# Recognizing the strands and hairpin turn of a PqqD family protein

A binder for this site has to meet two kinds of chemistry at once. The target, a PqqD family protein from Brevibacterium, presents backbone groups that can accept or donate hydrogen bonds, interspersed with nonpolar side chains and bordered by charged ones. Covering the nonpolar surface displaces water, but any polar group buried along the way needs a new partner.

Target sequence: MSPHEPVKLVRADDGSGVVLSPSTGKYFQLNATAAEVLEMTLDGMTFDGVANRLAEKFPEADKAAIRQDAEAIIGDFRSRGWVTA

Starting binder, a 92-residue minibinder: DNNVYEGGNGLSPAEAARAMLIAAQLLEEYYIEEVRRNASDPEAVERLIEFFNRKVEEYERAAPSPEVVRRLRRIAEDFMEEVRRIIREAQQ

Predicted complex (target, then binder):
């Protein structure tokens, strides 16, 4: 498991995001959903809070599926060291 | 289906250019702050400068157009100008 490292996130007008790892200079482009999830998580929102916010945006979607998607996205961020467990 | 793309991979040339320039500006902001925090340690400042300039050179080699290269070089010039100002202020 990679150690946690601070990253910088900037959101573009289309909702996408750019993530920079200042310690490595590597940068990443995130789609709108991933960027929103990362922003909420970096702002200190809990997993339940993130999942609930996504469910509000997609009220016709299955809530269990939304939670599973959020879990997968945040799991990817953890594997990259962008967020803590 | 991918939520995350590294660098400009999988992006249009315009999107790749924008992502790289945003990243370079963020990197500049971060390293200016690191130089400011370490202004009394010349060896630390030298290592910070070397790292930043090396990363900008890496971005230049991957840049999607000559215009992006010119903008990256301007960012590196602005970085050095600010670093020189920080060092002068620390010596006063």
């Amino acid at each position: 498991m990679s150690p946690h490292e601070p990253v910088k996130l900037v959101r573009a007008d289309d909702g996408s995001g750019v993530v920079l790892s200042p310690s490595t200079g590597k940068y990443f482009q995130l789609n709108a959903t991933a960027a929103e999830v990362l922003e909420m998580t970096l702002d200190g929102m809990t997993f339940d809070g993130v999942a609930n916010r996504l469910a509000e945006k997609f009220p016709e979607a299955d809530k269990a599926a939304i939670r599973q998607d959020a879990e997968a996205i945040i799991g990817d961020f953890r594997s990259r060291g962008w967020v803590t467990a | 289906d991918n939520n995350v793309y590294e660098g400009g991979n999988g992006l249009s040339p315009a999107e790749a250019a924008r992502a790289m320039l945003i990243a370079a500006q963020l990197l500049e902001e971060y390293y200016i702050e690191e130089v400011r925090r370490n202004a009394s340690d010349p060896e630390a400042v030298e290592r910070l400068i070397e790292f930043f300039n090396r990363k900008v050179e890496e971005y230049e080699r991957a840049a999607p157009s000559p215009e992006v290269v010119r903008r990256l070089r301007r960012i590196a010039e602005d970085f050095m100008e600010e670093v020189r100002r920080i060092i002068r202020e620390a010596q006063q």

All structures and binding effects described here come from computation, and however plausible, they remain unmeasured predictions.

In the starting model, a short binder strand pairs with the target's backbone from Y27 to N31. The binder's first helix lies across target V10, V18, L20 and Y27, and its second helix meets the target's turn from P22 to G25. Every substitution is made in the binder.

## The first helix and the paired strand

The first design combines M20W, L26E, L27V and F51R. The original residues touch, respectively, target Y27; K8, V10 and L20; L20 and P22; and S23 and T24. It scores far below the starting design, and no reliable placement emerges. Introducing charges where nonpolar side chains lay is a plausible cause, though not an isolated one.

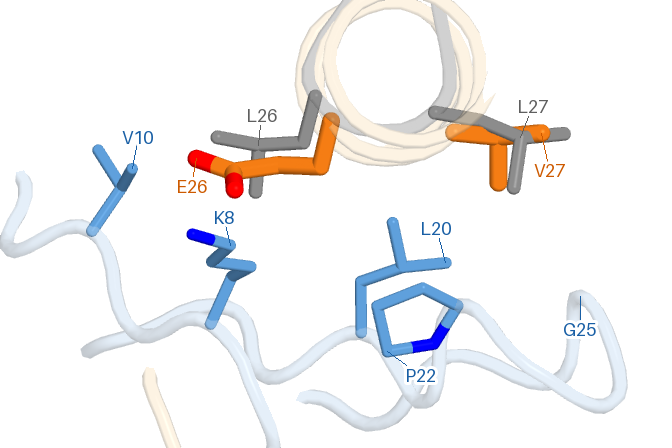
L26E and L27V, overlaid on the earlier pose near target K8, V10, L20 and P22, with old side chains gray, new ones orange and target residues blue. Here and below, any dashes link polar atoms that lie close in one sampled model; the text goes by what most predictions agree on, which may be fewer bonds.

Next come V4F, Y5N, G8Y and A19V. V4 rests against target F28, L30 and R80, Y5 pairs with the backbone of target Q29, and G8 and A19 lie by target Y27. The modelled interface deteriorates sharply. The binder shifts, carrying F4 toward target T33, L54 and F58, and binder N3 loses target N31. The ring may be awkward in the valine's old site.

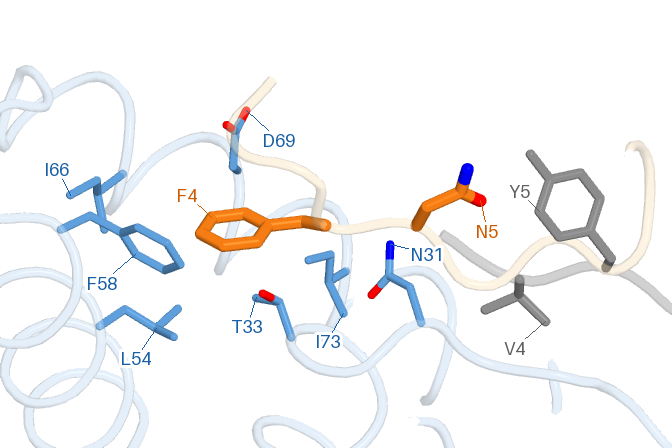
V4F and Y5N, with the old binder overlaid on the new pose, near target N31, T33, L54 and F58.

Another design makes N3Y, V4L, A19T and M20I. N3 hydrogen-bonds to target N31 and touches A34, V4 meets target F28, L30 and R80, and A19 and M20 flank target Y27. The combination is predicted to be advantageous, and all four substitutions are carried forward.

Y3 keeps the backbone bond to target N31, reaches I73 and hydrogen-bonds to D76. L4 extends to target W82, T19 adds target V18 and a hydrogen bond to Q29, and I20 stays on target Y27. The larger side chains at 3 and 4 probably bury more surface without disturbing the strand, although the credit cannot be divided.

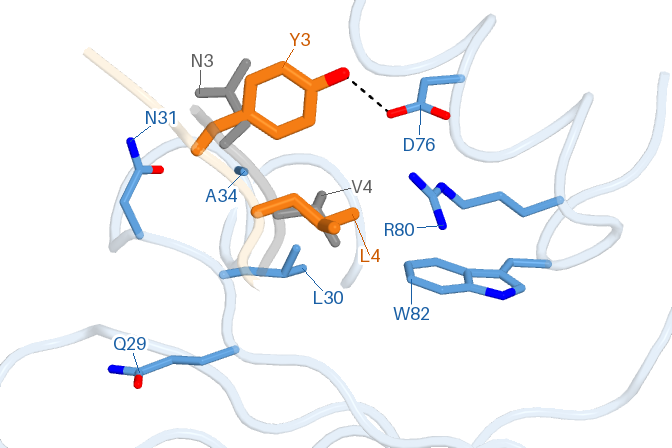
N3Y and V4L beside target L30, N31, A34, D76, R80 and W82.

## The hairpin turn and its flanks

Y5H, Y30I, Y31G and F51L alter the backbone partner of target Q29, both tyrosines at target P22, and the ring over target S23 and T24. They are predicted to be tolerated, with essentially no change, and are not adopted. H5 preserves the pairing and I30 touches target K8 and P22, while G31 and L51 make no lasting contact. Binder K55 moves its hydrogen bond from target T24 to P22. The rings at 31 and 51 thus seem dispensable in this combination.

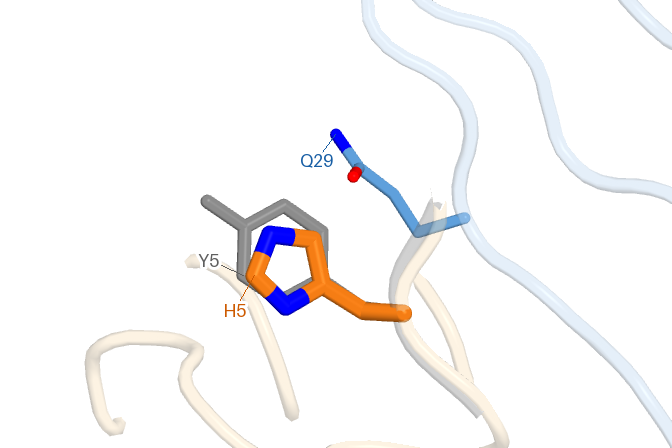
Y5H next to target Q29.

In the best design so far, E6 touches target F28 and forms a salt bridge with R80, while F51, K55 and Y59 line the turn, the last two bonding to its backbone. With E6D, F51V, K55S and Y59L, the design is predicted to bind much worse. The shorter D6 loses the salt bridge, V51 and S55 all but leave the target, and L59 touches only target Y27. Stripping the turn of both side-chain donors probably contributes.

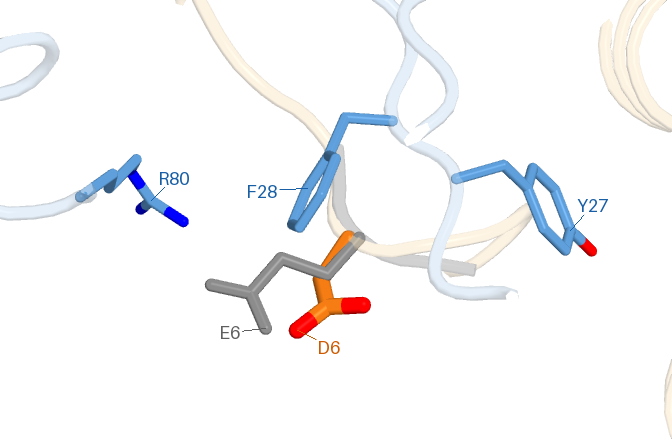
E6D near target Y27, F28 and R80.

The set L4S, E6D, T19W and Y30L changes the leucine in the target's F28, L30 and W82 pocket, the glutamate at target R80, the threonine by target V18, Y27 and Q29, and the tyrosine on target P22. It is predicted to be severely damaging, and the binder finds no dependable pose. Serine would leave the pocket underfilled, and tryptophan may crowd the helix against the target.

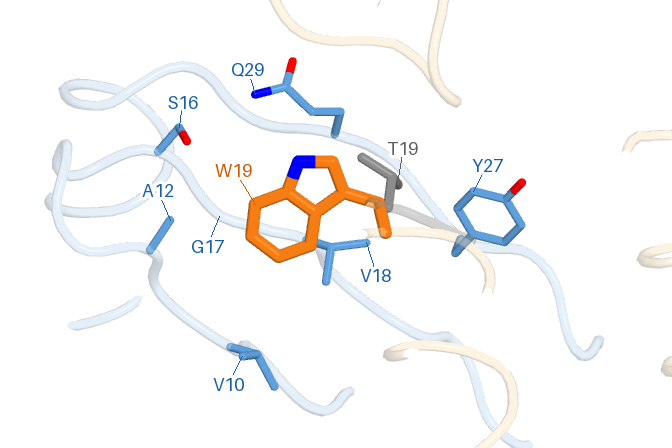
T19W among target V10, V18, Y27 and Q29.

L26A and Y30H come together with V69A and I86T. L26 contacts target K8, V10 and L20, Y30 contacts target P22, and the other two, in the third helix, have no regular partner on the target. This design scores above the best design so far and replaces it. A26 touches only target L20, H30 reaches K8 as well as P22, and T19 loses its bond to Q29. Smaller side chains might let the helix settle more comfortably, but the contacts do not clearly explain the gain.

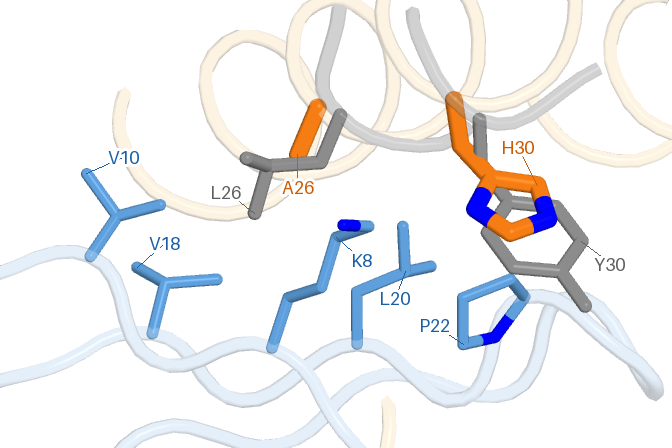
L26A and Y30H facing target K8, V10, L20 and P22.

## The strand and its neighboring pocket

L4R, E6R, I20A and Y59W replace the pocket leucine, the glutamate on target F28, the isoleucine on target Y27 and the tyrosine bonded to target G25. They are expected to reduce affinity greatly. The binder moves, both arginines merely graze target N31, and the backbone bonds from Y3 and G7 disappear. W59 still covers target G25 and Y27, without the hydrogen bond. Arginine probably suits neither a nonpolar pocket nor the neighborhood of target R80.

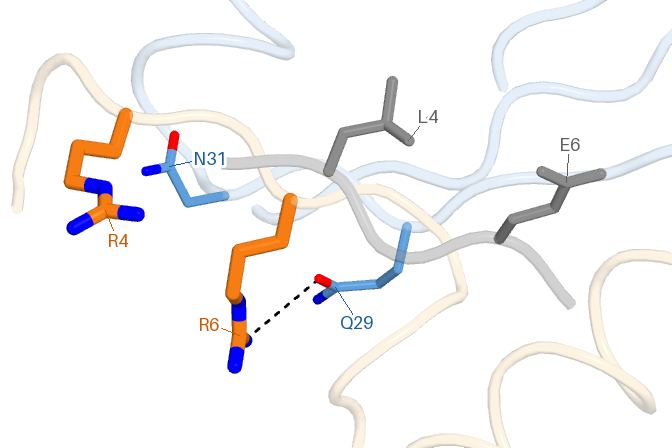
L4R and E6R near target Q29 and N31, with the old binder overlaid on the new pose.

Y3N and H30Y restore starting residues, alongside G7V and N9G. Y3 spans target N31, A34, I73 and D76, H30 meets target K8 and P22, G7 bonds to the backbone of target Y27, and N9 has no consistent contact. The modelled interface deteriorates. N3 only touches target N31, V7 loses the backbone bonds, Y30 gives up target K8, and L4 slips off target F28. The strand appears loosened at both ends.

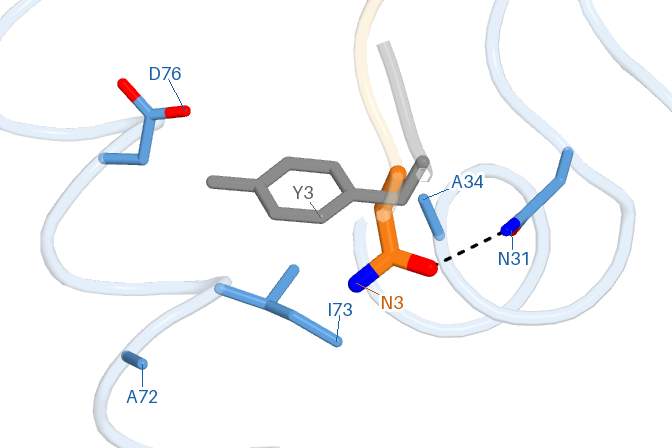
Y3N beside target N31, A34, I73 and D76.

The following design carries L4V, Y5Q, A23M and Y59T. L4 reaches target W82, Y5 pairs with target Q29, A23 faces target Y27, and Y59 bridges target G25 and Y27. It scores far below the best design so far. Q5 keeps the pairing, but V4 falls short of W82 and T59 loses the target. M23 adds target L20 while binder I20 leaves Y27, suggesting that extra bulk displaces the helix.

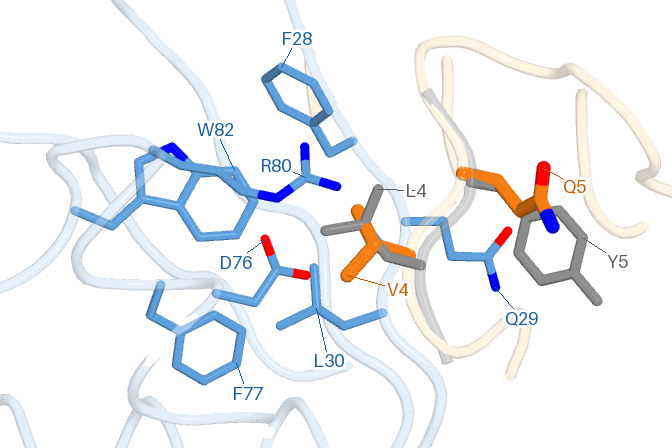
L4V and Y5Q near target F28, Q29, L30, R80 and W82.

Y5W, E6H, L27F and Y59E act on the partners of target Q29, F28, L20 with P22, and G25 with Y27. The result is predicted to bind worse. W5 adds contact with target Q29 and N31, H6 stays on F28, and F27 reaches G25. E59 bonds to target Y27 but leaves G25, and binder K55 loses its close fit against the turn. The added contacts apparently do not compensate.

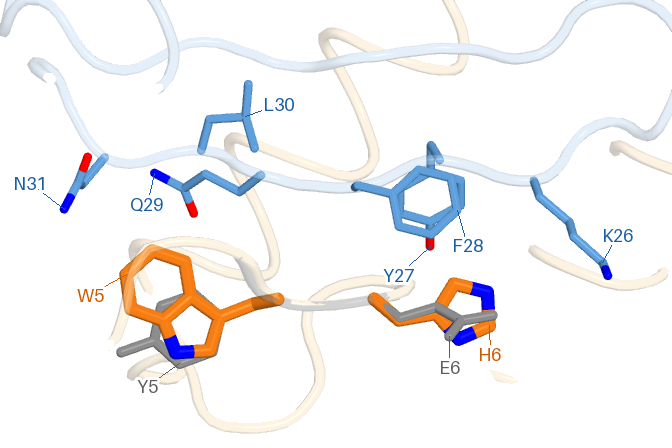
Y5W and E6H along target Y27, F28, Q29 and N31.

G7L, L11Y, T19V and H30Y change the glycine paired with target Y27, the leucine on target Q29, the threonine over target V18 and Y27, and the histidine at target K8 and P22. The predicted effect is highly damaging. Although Y11 bonds to target Q29 and V19 touches it, the binder slides, L7 loses the backbone pairing, and Y3 abandons target N31 and D76. There may be little room for a side chain at 7.

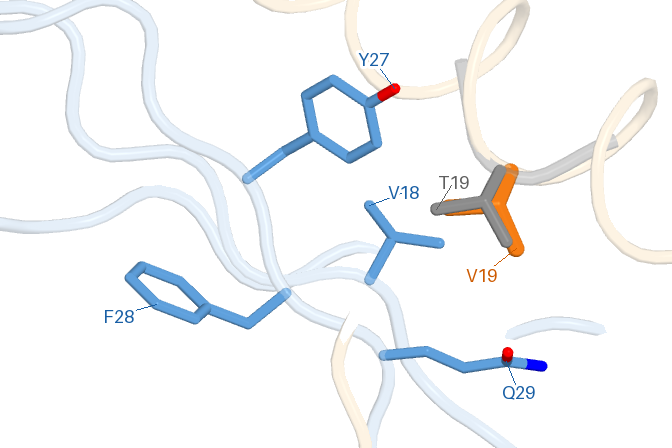
T19V beside target V18, Y27 and Q29.

Y5F and G7A, at residues paired with target Q29 and Y27, are joined by L27H and Y31D, both at residues on target P22. A large fall in affinity is expected. F5 and A7 keep their backbone pairing, though A7 loses the glycine's additional bond to Y27. H27 retains only target L20, and D31 disengages. Since Y31G was tolerated in another combination, the missing tyrosine alone is an unlikely explanation; polar groups beside the proline or the added methyl at 7 may matter more.

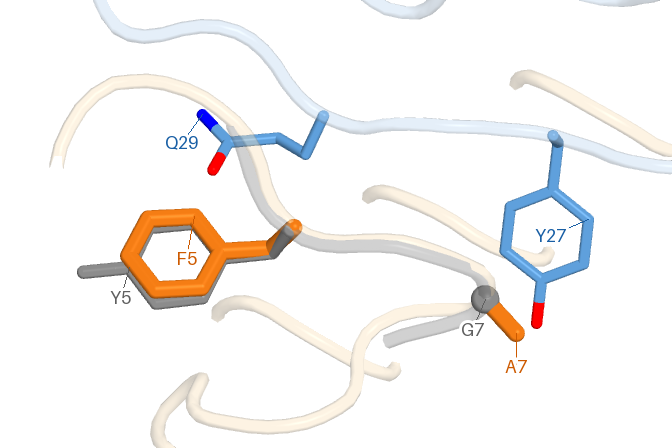
Y5F and G7A against target Y27 and Q29.

## The pocket and the turn together

L4F, T19A, L27I and K55H span the site, from the pocket through the contacts with target V18, Y27, L20 and P22 to the bond with target T24. The modelled interface deteriorates markedly. F4 trades target W82 for D76, A19 loses V18, and I27 keeps the leucine's partners. H55 bonds to the backbone of target P22 and S23, while binder F51 leaves the turn. Phenylalanine again seems a poor shape for the pocket.

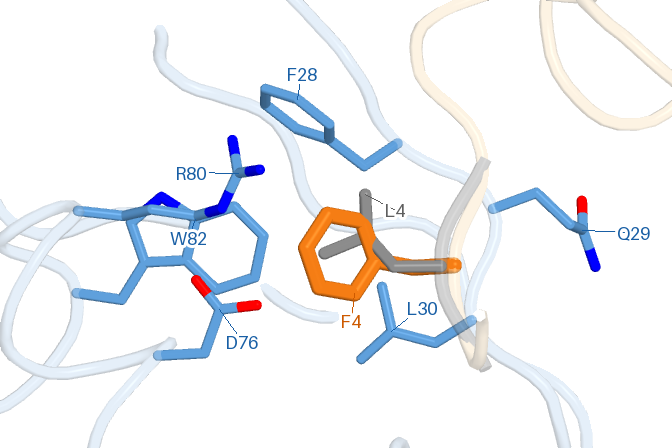
L4F among target F28, L30, D76, R80 and W82.

Y5T, A23I, F51T and K55Y alter the partners of target Q29 and Y27 and the pair covering target S23 to G25. This design scores below the best design so far. T5 stays paired and Y55 bonds to the backbone of target S23, but T51 loses contact. I23 gains target V18 and L20 as binder I20 and I22 lose Y27 and V18, again suggesting that bulk at 23 props the helix away.

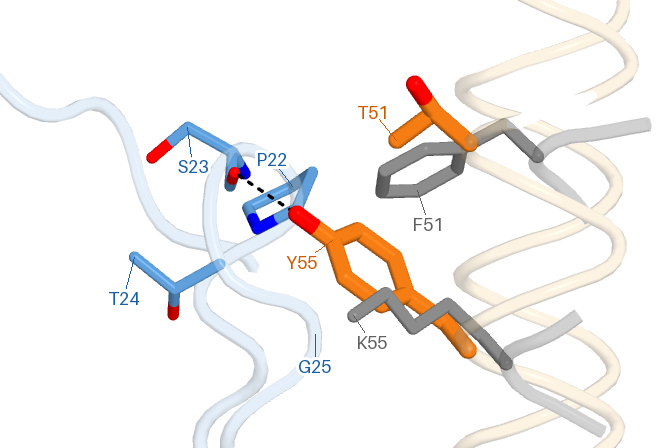
K55Y and F51T at target P22, S23, T24 and G25.

Y3W, L4R, L11A and K55A replace the tyrosine bonded to target N31 and D76, the pocket leucine, the leucine on target Q29 and the lysine at the turn. They are expected to reduce affinity. W3 lies against target L30, D76 and F77 without those hydrogen bonds, R4 and A11 only brush target Q29, and A55 touches nothing consistently. The charged residue at 4 again stays out of the pocket, a likely part of the cost.

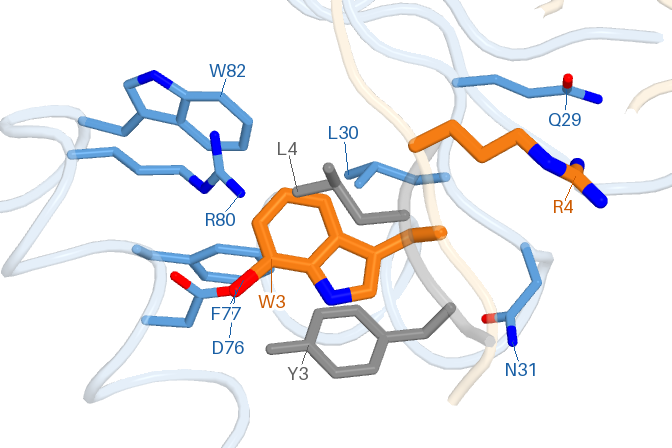
Y3W and L4R near target Q29, L30, D76 and F77.

With L11R, T19I, A23S and F51Y, the affected contacts are target Q29, V18, Y27, S23 and T24. The design is predicted to bind worse. Yet R11 bonds to target Q29, I19 also reaches it, binder S23 stays on Y27, and Y51 bonds to the backbone of target S23 and T24. Binder K55 loses target G25. The contacts offer little explanation, though new hydrogen bonds may simply replace bonds to water.

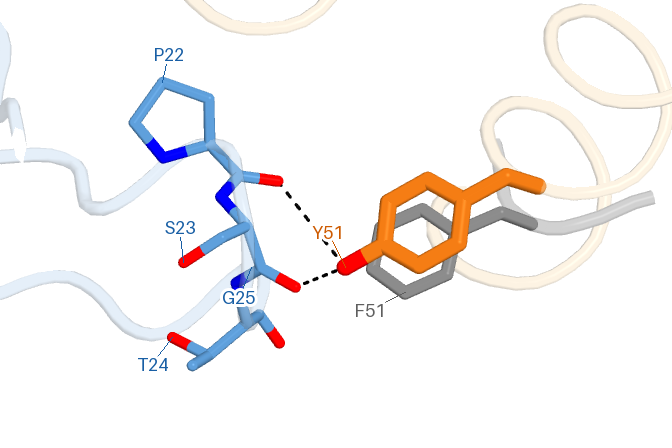
F51Y over the target's turn from P22 to G25.

E6L, H30M, F51S and Y59S remove the glutamate on target F28, the histidine by target K8 and P22, and both second-helix rings at the turn. The combination is predicted to be very damaging, leaving the binder's position uncertain. The serines probably cover too little of the turn and target Y27.

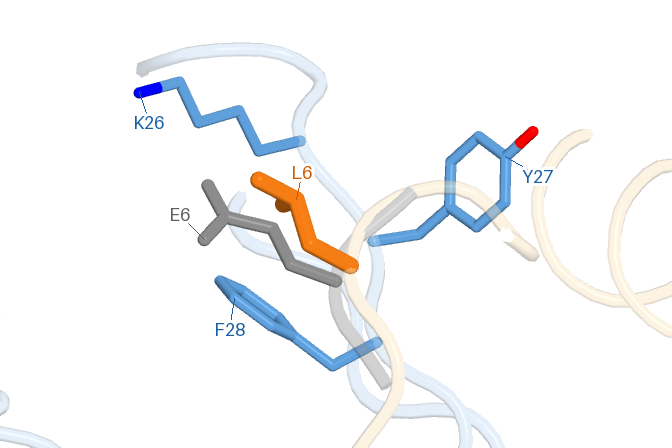
E6L beside target K26, Y27 and F28.

Y5L, E6L and G7D change consecutive residues along target Q29, F28 and Y27, and L27Q changes the leucine on target L20 and P22. The design scores far below the best design so far. Most contacts survive, and Q27 even bonds to the backbone of target P22, although D7 loses the additional bond to Y27. The cost may lie in backbone strain at 7 or in burying a polar amide at 27.

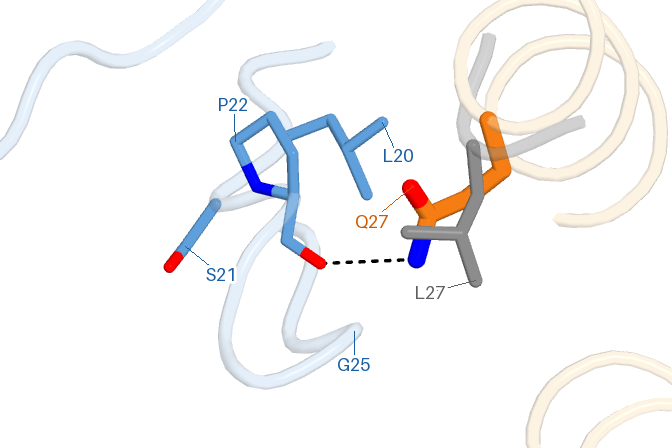
L27Q near target L20, P22 and G25.

## The interface as a whole

The best design overall carries N3Y, V4L, A19T, M20I, L26A, Y30H, V69A and I86T. It is predicted to bind better than the start, and its interface is modelled with confidence.

Final sequence: DNYLYEGGNGLSPAEAARTILIAAQALEEHYIEEVRRNASDPEAVERLIEFFNRKVEEYERAAPSPEVARRLRRIAEDFMEEVRRTIREAQQ

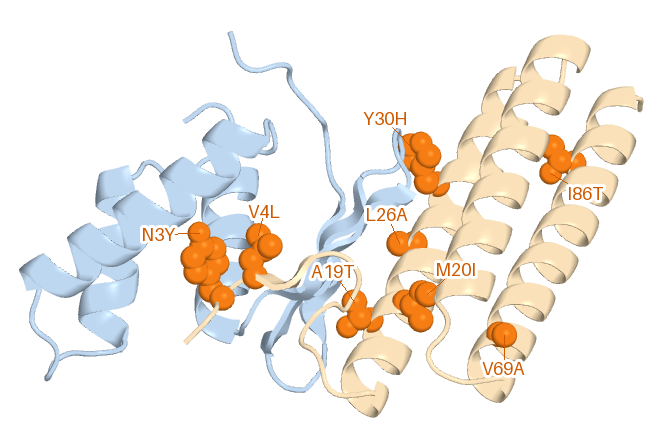
The final complex, with the target pale blue, the binder pale orange and side chains that differ from the start as orange spheres.

Because substitutions always come in groups, each preference is an inference. The predictions favor a binder strand paired with target Y27, Q29 and N31. It carries tyrosine at 3 to reach target I73 and D76, leucine at 4 for the pocket of F28, L30 and W82, and glycine at 7. Position 5 pairs through its backbone and accepts varied side chains without losing that bond.

On the first helix, they favor modest side chains at 19 and 20, alanine at 23 and 26, leucine at 27 against target L20 and P22, and histidine at 30. On the second, K55 and Y59 supply hydrogen bonds to the turn's backbone, with Y59 also covering target Y27. The patterns to avoid are charge or an aromatic ring at 4, any side chain at 7, bulk at 23, polarity at 27, and new hydrogen bonds gained at the expense of the existing fit.